# Tuning a Minibinder Against a SnoaL-like Protein, Mutation by Mutation

The target is a SnoaL-like domain-containing protein from Bacteria.

Target sequence: MQKNDNATQVINQMFKAFKTGNTSELLKTISEDSLWIYKGPEELPYTGEYKGKKGVESFITGISAYVEVLDFQIFKIVSDGETVFVSGLEKQRIKSNDKILEQKWVQIYTVKDGLITSMEEFADTAYALELFQSKAQHS

Starting minibinder: DAEKYRQIFELAKKFRELRKEMNSKNPDEKKMKKILKESRRMVEEIPLTKKEYRILKFIVKNYTEEVEEIEEAQQ

Folding the sequences together gives this model.
């Protein structure tokens, strides 16, 4: 029997809010001192650490300034105690050069007392950077 | 256009600099305020669409509030 089914429920609640664009409900799943990290080179516009509810909100909102999200799929959610692993796929049009970035990602969450206290995201950031730095095909 | 998005990416670098300072052990209020001032100026100067402007202005507003909270905590 899994020890912490509640952590998975919090993550599912967060993703439901994300998919429906309900930022207020999403932020209710986030602790006041949470830390969300996108690991990658500084040349990617969304790389870095985002603290607290406002940080998470800025991360999520800022994505649409850099890319158009074309697809977002969750493949698996697996928990071990307070830690929840999520794998999925994203497909994005990079607004600066119209390149299509399609990649798998992994997110690692920590959930304490019913709230997300951390998230780290890993993806093929070398590939992402290559596409972001590509020149547009034609003028 | 490519130049507009290059300027937006430069603004993203300013936001990253600000996040690094806000998350440091002893955030420098003068440095944070300088980055915010430059960010606000860039949002007004880049030829943004209405949608882009609302997004970037909202992000600058969130960072402004976060810096204010840090300033209050350091008093």
């Amino acid at each position: 029997m899994q020890k912490n089914d509640n952590a998975t429920q919090v993550i599912n609640q967060m993703f439901k809010a994300f998919k429906t664009g309900n930022t207020s409900e999403l932020l209710k799943t986030i602790s006041e001192d949470s830390l969300w990290i996108y690991k990658g080179p500084e040349e990617l516009p969304y790389t870095g650490e985002y603290k607290g509810k406002k940080g998470v909100e800025s991360f999520i909102t800022g994505i649409s300034a850099y890319v158009e999200v074309l697809d977002f799929q969750i493949f698996k959610i697996v928990s071990d105690g307070e830690t929840v692993f999520v794998s999925g796929l994203e497909k994005q049009r990079i607004k600066s050069n119209d390149k299509i970035l399609e990649q798998k990602w992994v997110q690692i969450y920590t959930v304490k007392d019913g709230l997300i206290t951390s998230m780290e995201e890993f993806a093929d950031t070398a590939y992402a950077l290559e596409l972001f730095q590509s020149k547009a095909q034609h003028s | 256009d490519a130049e507009k998005y290059r300027q937006i990416f430069e603004l993203a670098k300013k936001f990253r600099e600000l996040r690094k300072e806000m998350n440091s052990k002893n955030p420098d209020e003068k440095k944070m305020k300088k980055i915010l001032k430059e960010s606000r100026r860039m949002v007004e100067e880049i030829p943004l669409t209405k949608k882009e402007y609302r997004i970037l202005k909202f992000i600058v507003k969130n960072y402004t509030e976060e810096v204010e909270e840090i300033e209050e905590a350091q008093q």

Every structure and every binding effect described here was calculated; none was measured in a laboratory.

## F9S with R19V

The first mutant joined two mutations in the binder's first helix, F9S and R19V, and its predicted binding was far weaker than the starting design's. In that design, F9 lay against the target's P45, Y66, S96 and F132. R19 hydrogen-bonded to the backbone of T47 and E49 and to Y50, which it also rested against. The model gave no reliable placement for either new side chain. Serine is small and polar, and valine cannot hydrogen-bond through its side chain, so both sites probably lost something, though the pair cannot show which loss mattered more. The starting design remained the current lead.

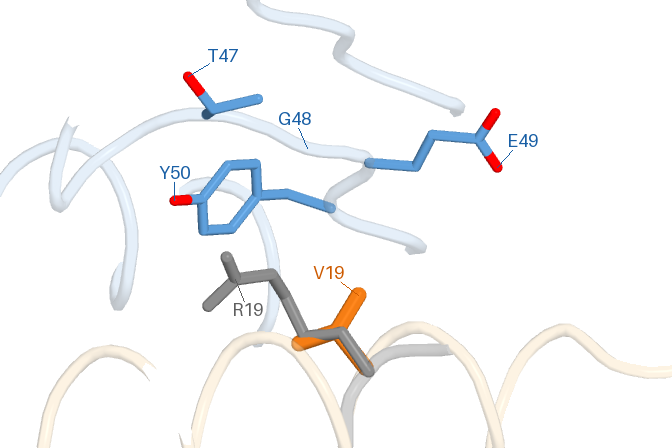
Close-up of R19V, with the old side chain in gray, the new one in orange and the target's T47, G48, E49 and Y50 in blue, the mutant being laid onto the earlier design's pose. Throughout, dashed lines are the polar contacts of just the one model drawn; only those that persist from model to model count as bonds in the text.

## F9I with R19N

The same two positions changed again, this time to F9I and R19N, and the pair was predicted to be severely damaging. Isoleucine kept position 9 nonpolar but gave up the aromatic ring that had met P45, Y66, S96 and F132. Asparagine kept some hydrogen-bonding ability at position 19 but is shorter than arginine and uncharged. Neither residue was placed with confidence. One plausible reading is that asparagine was too short to replace arginine's contacts with T47, E49 and Y50, but the effects of the two mutations remain tangled. The lead did not change.

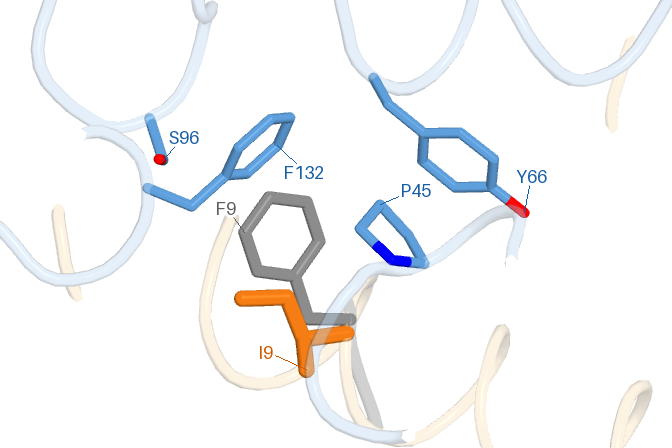
Close-up of F9I beside the target's P45, Y66, S96 and F132, with the mutant laid onto the earlier design's pose.

## N23F

N23F, near the end of the binder's first helix, scored far below the current lead. The original asparagine sat against the target's K51. Phenylalanine is much larger and nonpolar, and the model could not settle where it would go. A bulky, greasy ring was probably a poor match for a spot beside a charged lysine. The mutation was dropped.

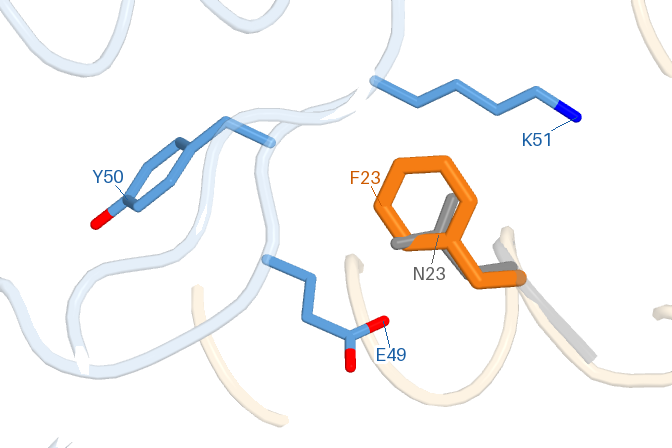
Close-up of N23F near the target's E49, Y50 and K51, with the mutant laid onto the earlier design's pose.

## E65P

E65P, in the binder's third helix, was expected to hurt binding badly. E65 had leaned on the target's K54 and formed a salt bridge with it. Proline carries no charge to continue that pairing, and its ring is known to disrupt helices. The second property may have been the more serious, although the mutant had no dependable pose to confirm it. The starting design stayed in the lead.

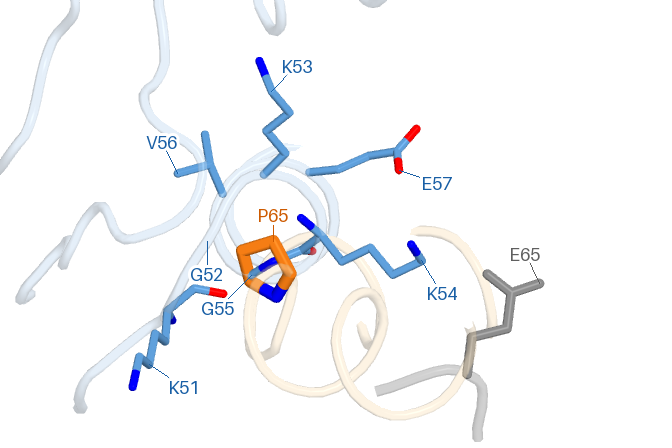
Close-up of E65P near the target's K51, G52, K53, K54, G55, V56 and E57, with the mutant laid onto the earlier design's pose.

## Y5M

Replacing the tyrosine near the start of helix 1, Y5M, was predicted to impair binding, by a clear but not extreme margin. Y5 had rested against the target's K95 and S96. Methionine is also sizeable, but it has neither an aromatic ring nor a hydroxyl group, and its contacts could not be modelled with confidence. The loss of the ring may explain the drop. Y5 was kept.

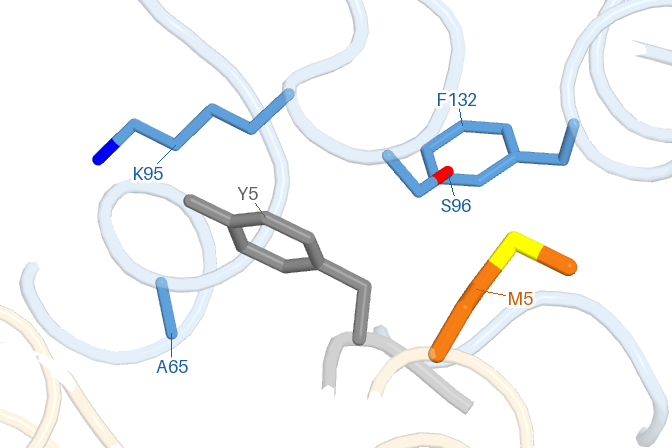
Close-up of Y5M near the target's A65, K95, S96 and F132.

## F9Y

F9Y, tested alone, gave weaker predicted binding than the current lead. The mutation kept the aromatic ring and added only a hydroxyl group, at a site where phenylalanine had met P45, Y66, S96 and F132 of the target. No trustworthy pose emerged for the tyrosine. The extra polar group was perhaps unwelcome in largely nonpolar surroundings. F9 stayed in place.

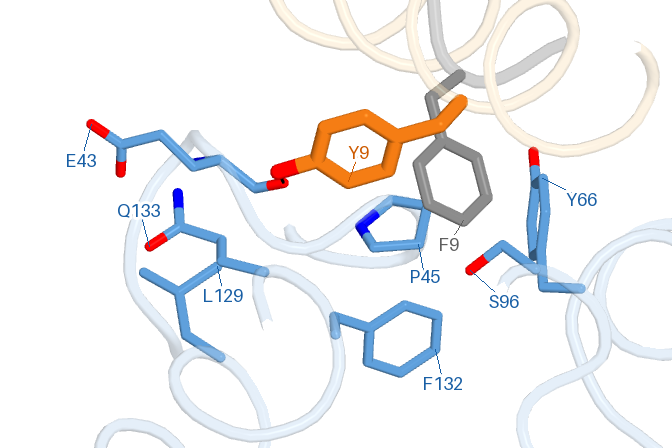
Close-up of F9Y near the target's E43, P45, Y66, S96, L129, F132 and Q133.

## R16V with N23E

The next mutant combined R16V and N23E, both in helix 1, and its predicted binding was far weaker. R16 had hydrogen-bonded to the backbone of the target's E42 and L44 while lying against E42; N23 had sat beside K51. Valine's side chain has no charge and no hydrogen-bonding group, which likely cost the binder its hold on E42 and L44. Glutamate at position 23 might have been expected to attract K51, but neither new residue was placed reliably, and the pair cannot reveal its separate effect. Both mutations were discarded.

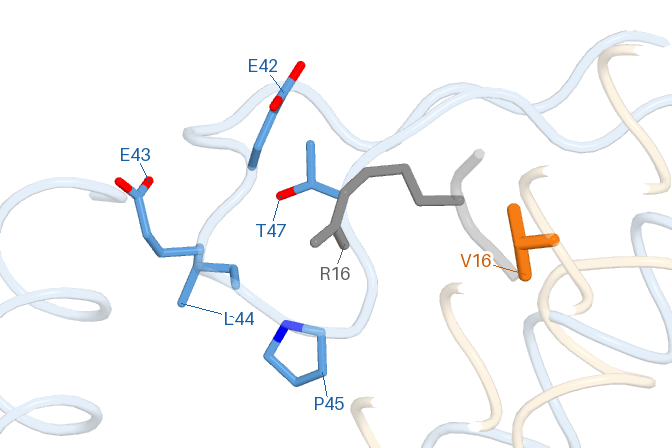
Close-up of R16V near the target's E42, E43, L44, P45 and T47, with the mutant laid onto the earlier design's pose.

## A2Y with Y5D

This mutant carried A2Y and Y5D at the start of helix 1 and was predicted to be heavily damaging. A2 had made only marginal contact with the target's S96, whereas Y5 had covered K95 and S96. Aspartate offered a negative charge near the positive K95, yet it is much smaller than tyrosine and has no ring, which may have left that patch poorly covered. The poses were uncertain, and the share owed to A2Y is unknown. The lead was unchanged.

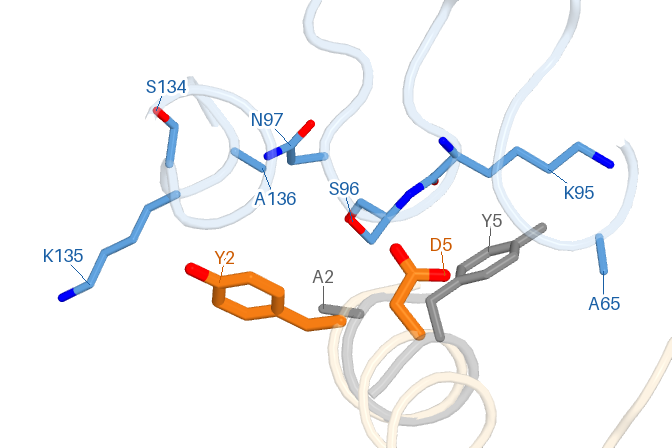
Close-up of Y5D and A2Y near the target's A65, K95, S96, N97, S134, K135 and A136, with the mutant laid onto the earlier design's pose.

## E65Q

E65Q was predicted to be tolerated, with binding about level with the current lead. Glutamine is close to glutamate in size but uncharged. In the model it still lay against the target's K54, while the salt bridge disappeared. Keeping the side chain's bulk probably compensated for most of the missing charge. With no gain to bank, E65 was retained.

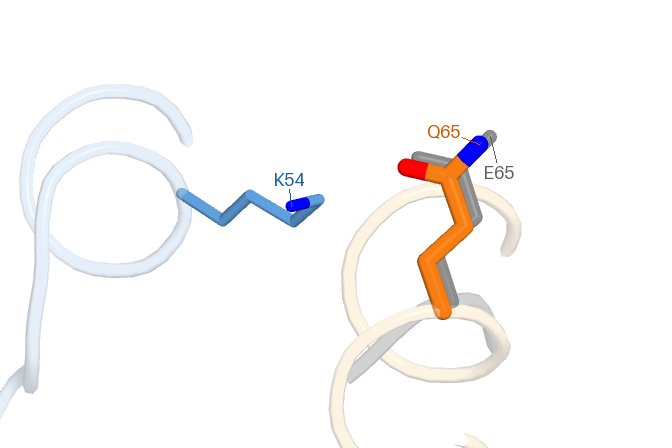
Close-up of E65Q beside the target's K54.

## K13Q with I59L

K13Q in helix 1 and I59L in helix 3 were made together, and the mutant scored above the starting design. K13 had made no consistent contact with the target, and Q13 only grazed E42 and E43. The larger change was at position 59: isoleucine had skimmed S58 and G62, while leucine settled against S58, T61 and G62. Nearby, the binder's R16 gained a salt bridge with E42 and lost its hydrogen bond to the backbone of L44. The fuller nonpolar contact at position 59 is a reasonable explanation, but the two mutations were never separated. Both were carried forward in the new current lead.

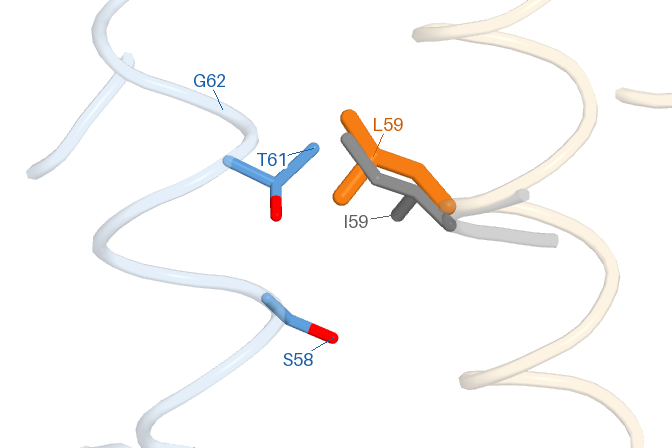
Close-up of I59L beside the target's S58, T61 and G62.

## F9M

F9M, added to that lead, was predicted to improve binding. By this stage F9 touched the target's E43, P45 and F132 only lightly; M9 sat firmly against P45 and F132. R16 shifted as well, recovering its hydrogen bond to the backbone of L44 and resting against L44 and P45, but losing the salt bridge with E42. Methionine is nonpolar and has no rigid ring, which may have let it fit this greasy patch more closely. M9 joined Q13 and L59 in the current lead.

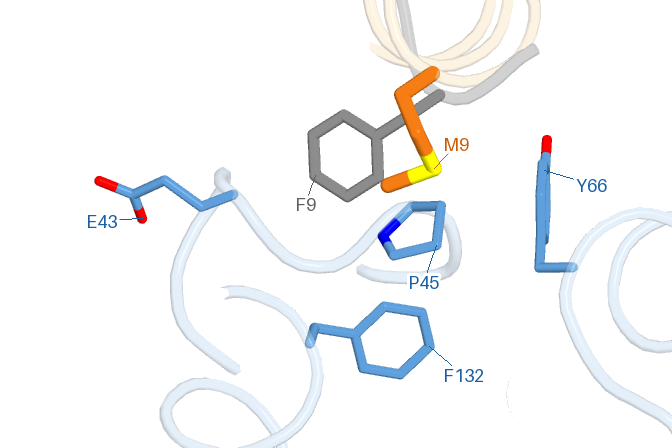
Close-up of F9M near the target's E43, P45, Y66 and F132.

## A12D

A12D, in the middle of helix 1, was predicted to impair binding severely. The small alanine had nestled against the target's P45 and Y66. Aspartate brought a negative charge to that mostly nonpolar contact, a likely penalty, and the model found no convincing position for it. A12 was kept.

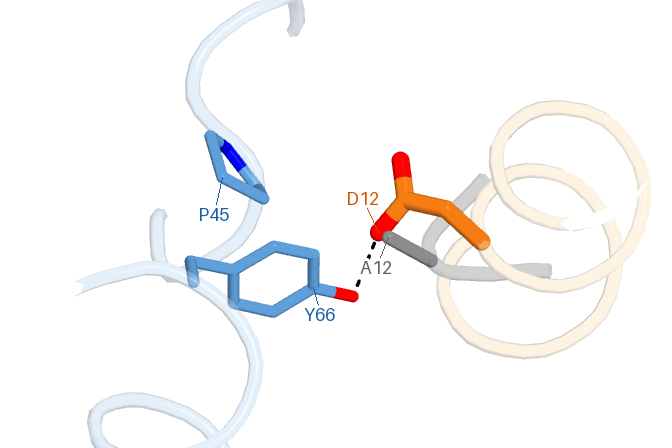
Close-up of A12D beside the target's P45 and Y66.

## E65G

Position 65 changed once more, to glycine, and E65G scored far below the current lead. The glutamate had both rested against the target's K54 and paired with its charge. Glycine has no side chain to do either, and it also tends to loosen helices. Since the uncharged glutamine had been tolerated here, the loss of side-chain bulk looks more telling than the loss of charge. The lead kept E65.

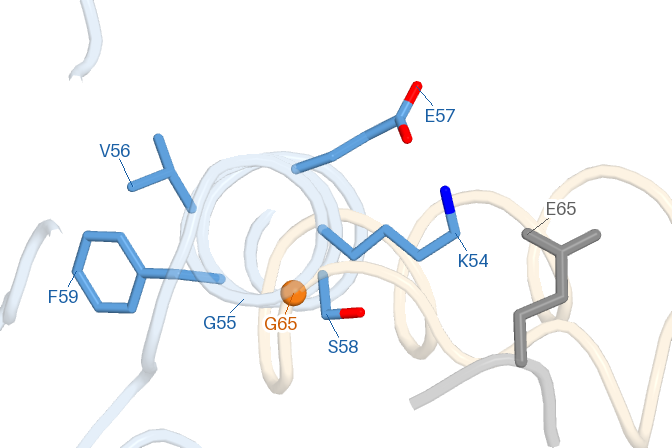
Close-up of E65G near the target's K54, G55, V56, E57, S58 and F59, with the mutant laid onto the earlier design's pose.

## L59A

L59A trimmed the leucine introduced earlier, and predicted binding became far weaker. L59 had covered the target's S58, T61 and G62. Alanine is also nonpolar but much smaller, and its placement was unclear. It was probably too short to fill the same space. L59 remained.

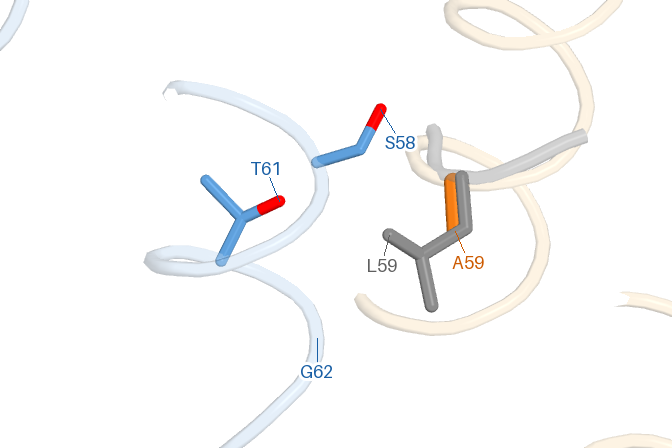
Close-up of L59A beside the target's S58, T61 and G62.

## K20N

K20N, in helix 1, was predicted to be neutral, leaving binding roughly where it was. The lysine had formed a salt bridge with the target's E42; the uncharged asparagine made no lasting contact. R16 also lost its contacts with L44 and P45. The contacts alone would have suggested a decline, so they do not explain the even result. K20 was retained.

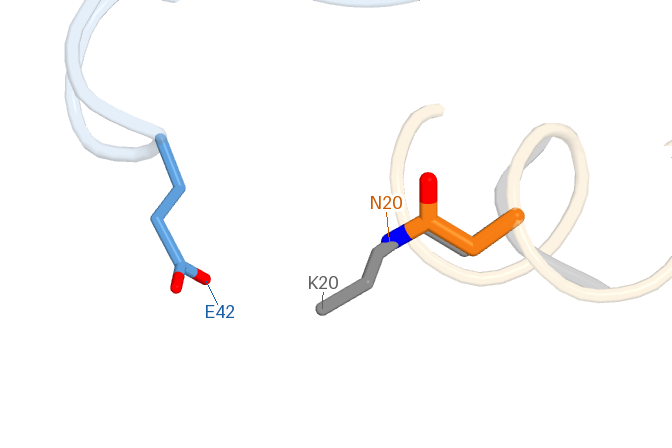
Close-up of K20N near the target's E42.

## L56F with L59D

Two helix 3 mutations, L56F and L59D, came together and were expected to hurt binding badly. Some contacts actually improved: F56 sat against the target's A65, which L56 had only brushed, and D59 hydrogen-bonded to S58. The binder's F58 also gained contact with S58, and N62 with K54. Against this, L59's coverage of S58, T61 and G62 was gone, along with R16's contact with P45 and the hydrogen bonds from R19 and N23 to the backbone of P45 and E49, respectively. Putting a charge where a nonpolar side chain had served well is a likely culprit, though L56F cannot be cleared. Neither mutation was kept.

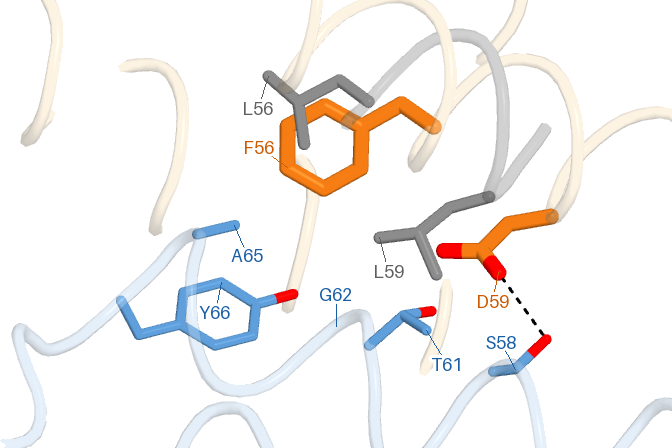
Close-up of L59D and L56F near the target's S58, T61, G62, A65 and Y66.

## E66M

E66M, in helix 3, was predicted to be strongly advantageous. E66 had lain against the target's K54 and hydrogen-bonded to S58. M66 gave up that hydrogen bond but rested against both K54 and G55. R16 lost its hydrogen bond to the backbone of L44 and its contacts with L44 and P45, so the gain came despite losses elsewhere. Nonpolar contact with G55 and the carbon chain of K54 may have been worth more than the glutamate's polar interactions. M66 entered the lead.

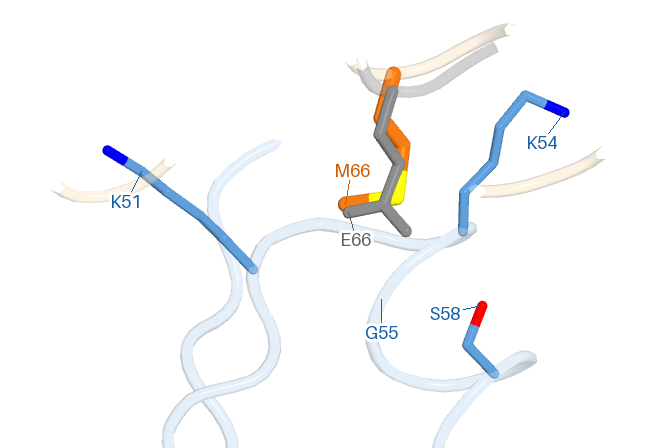
Close-up of E66M near the target's K51, K54, G55 and S58.

## The final design

The last lead was also the best design overall. It carries K13Q, I59L, F9M and E66M, and its predicted binding is far stronger than the starting design's.

Final minibinder: DAEKYRQIMELAQKFRELRKEMNSKNPDEKKMKKILKESRRMVEEIPLTKKEYRILKFLVKNYTEMVEEIEEAQQ

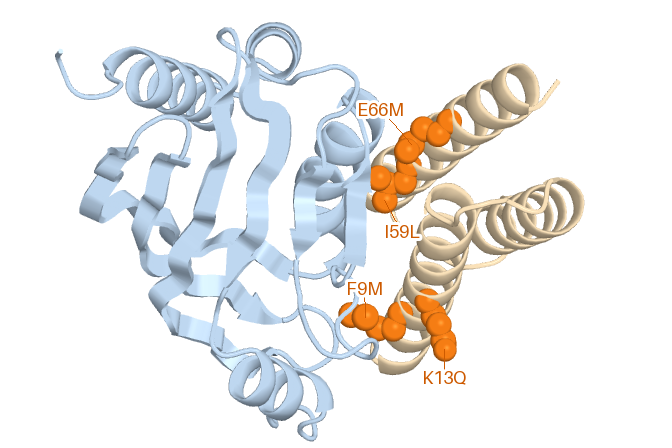
The whole final complex, with the target in pale blue, the binder in pale orange and the side chains that differ from the start shown as orange spheres.

## What this target wants from a binder

The predictions favor two helices that present mostly nonpolar side chains to the target, with polar groups around them.

In helix 1, position 9 faces the target's P45, Y66 and F132 and favors methionine. Tyrosine was weaker there, while serine and isoleucine failed only alongside changes at R19, so their own effects are uncertain. Position 12 meets P45 and Y66; alanine suits it, and a negative charge should be avoided. Position 5 favors tyrosine against K95 and S96.

In helix 3, position 59 calls for a nonpolar side chain with some length, and leucine covers S58, T61 and G62 well. Alanine appears too small, and aspartate did badly in a pair. Position 66 favors methionine over glutamate, against K54 and G55. Position 65 needs a side chain that can reach K54: glutamate and glutamine both served, whereas glycine and proline did not.

Among the polar positions, R16 and R19 are best kept for their hydrogen bonds to the backbone of the target's 42–49 stretch, although both were tested only in pairs. N23 should not become phenylalanine; glutamate there remains unresolved. K20 is more forgiving, since losing its salt bridge with E42 made little predicted difference.

The broader lesson is to judge a contact by how its replacements fare. Here, a visible salt bridge could be dispensable, while a modest nonpolar contact could matter a great deal.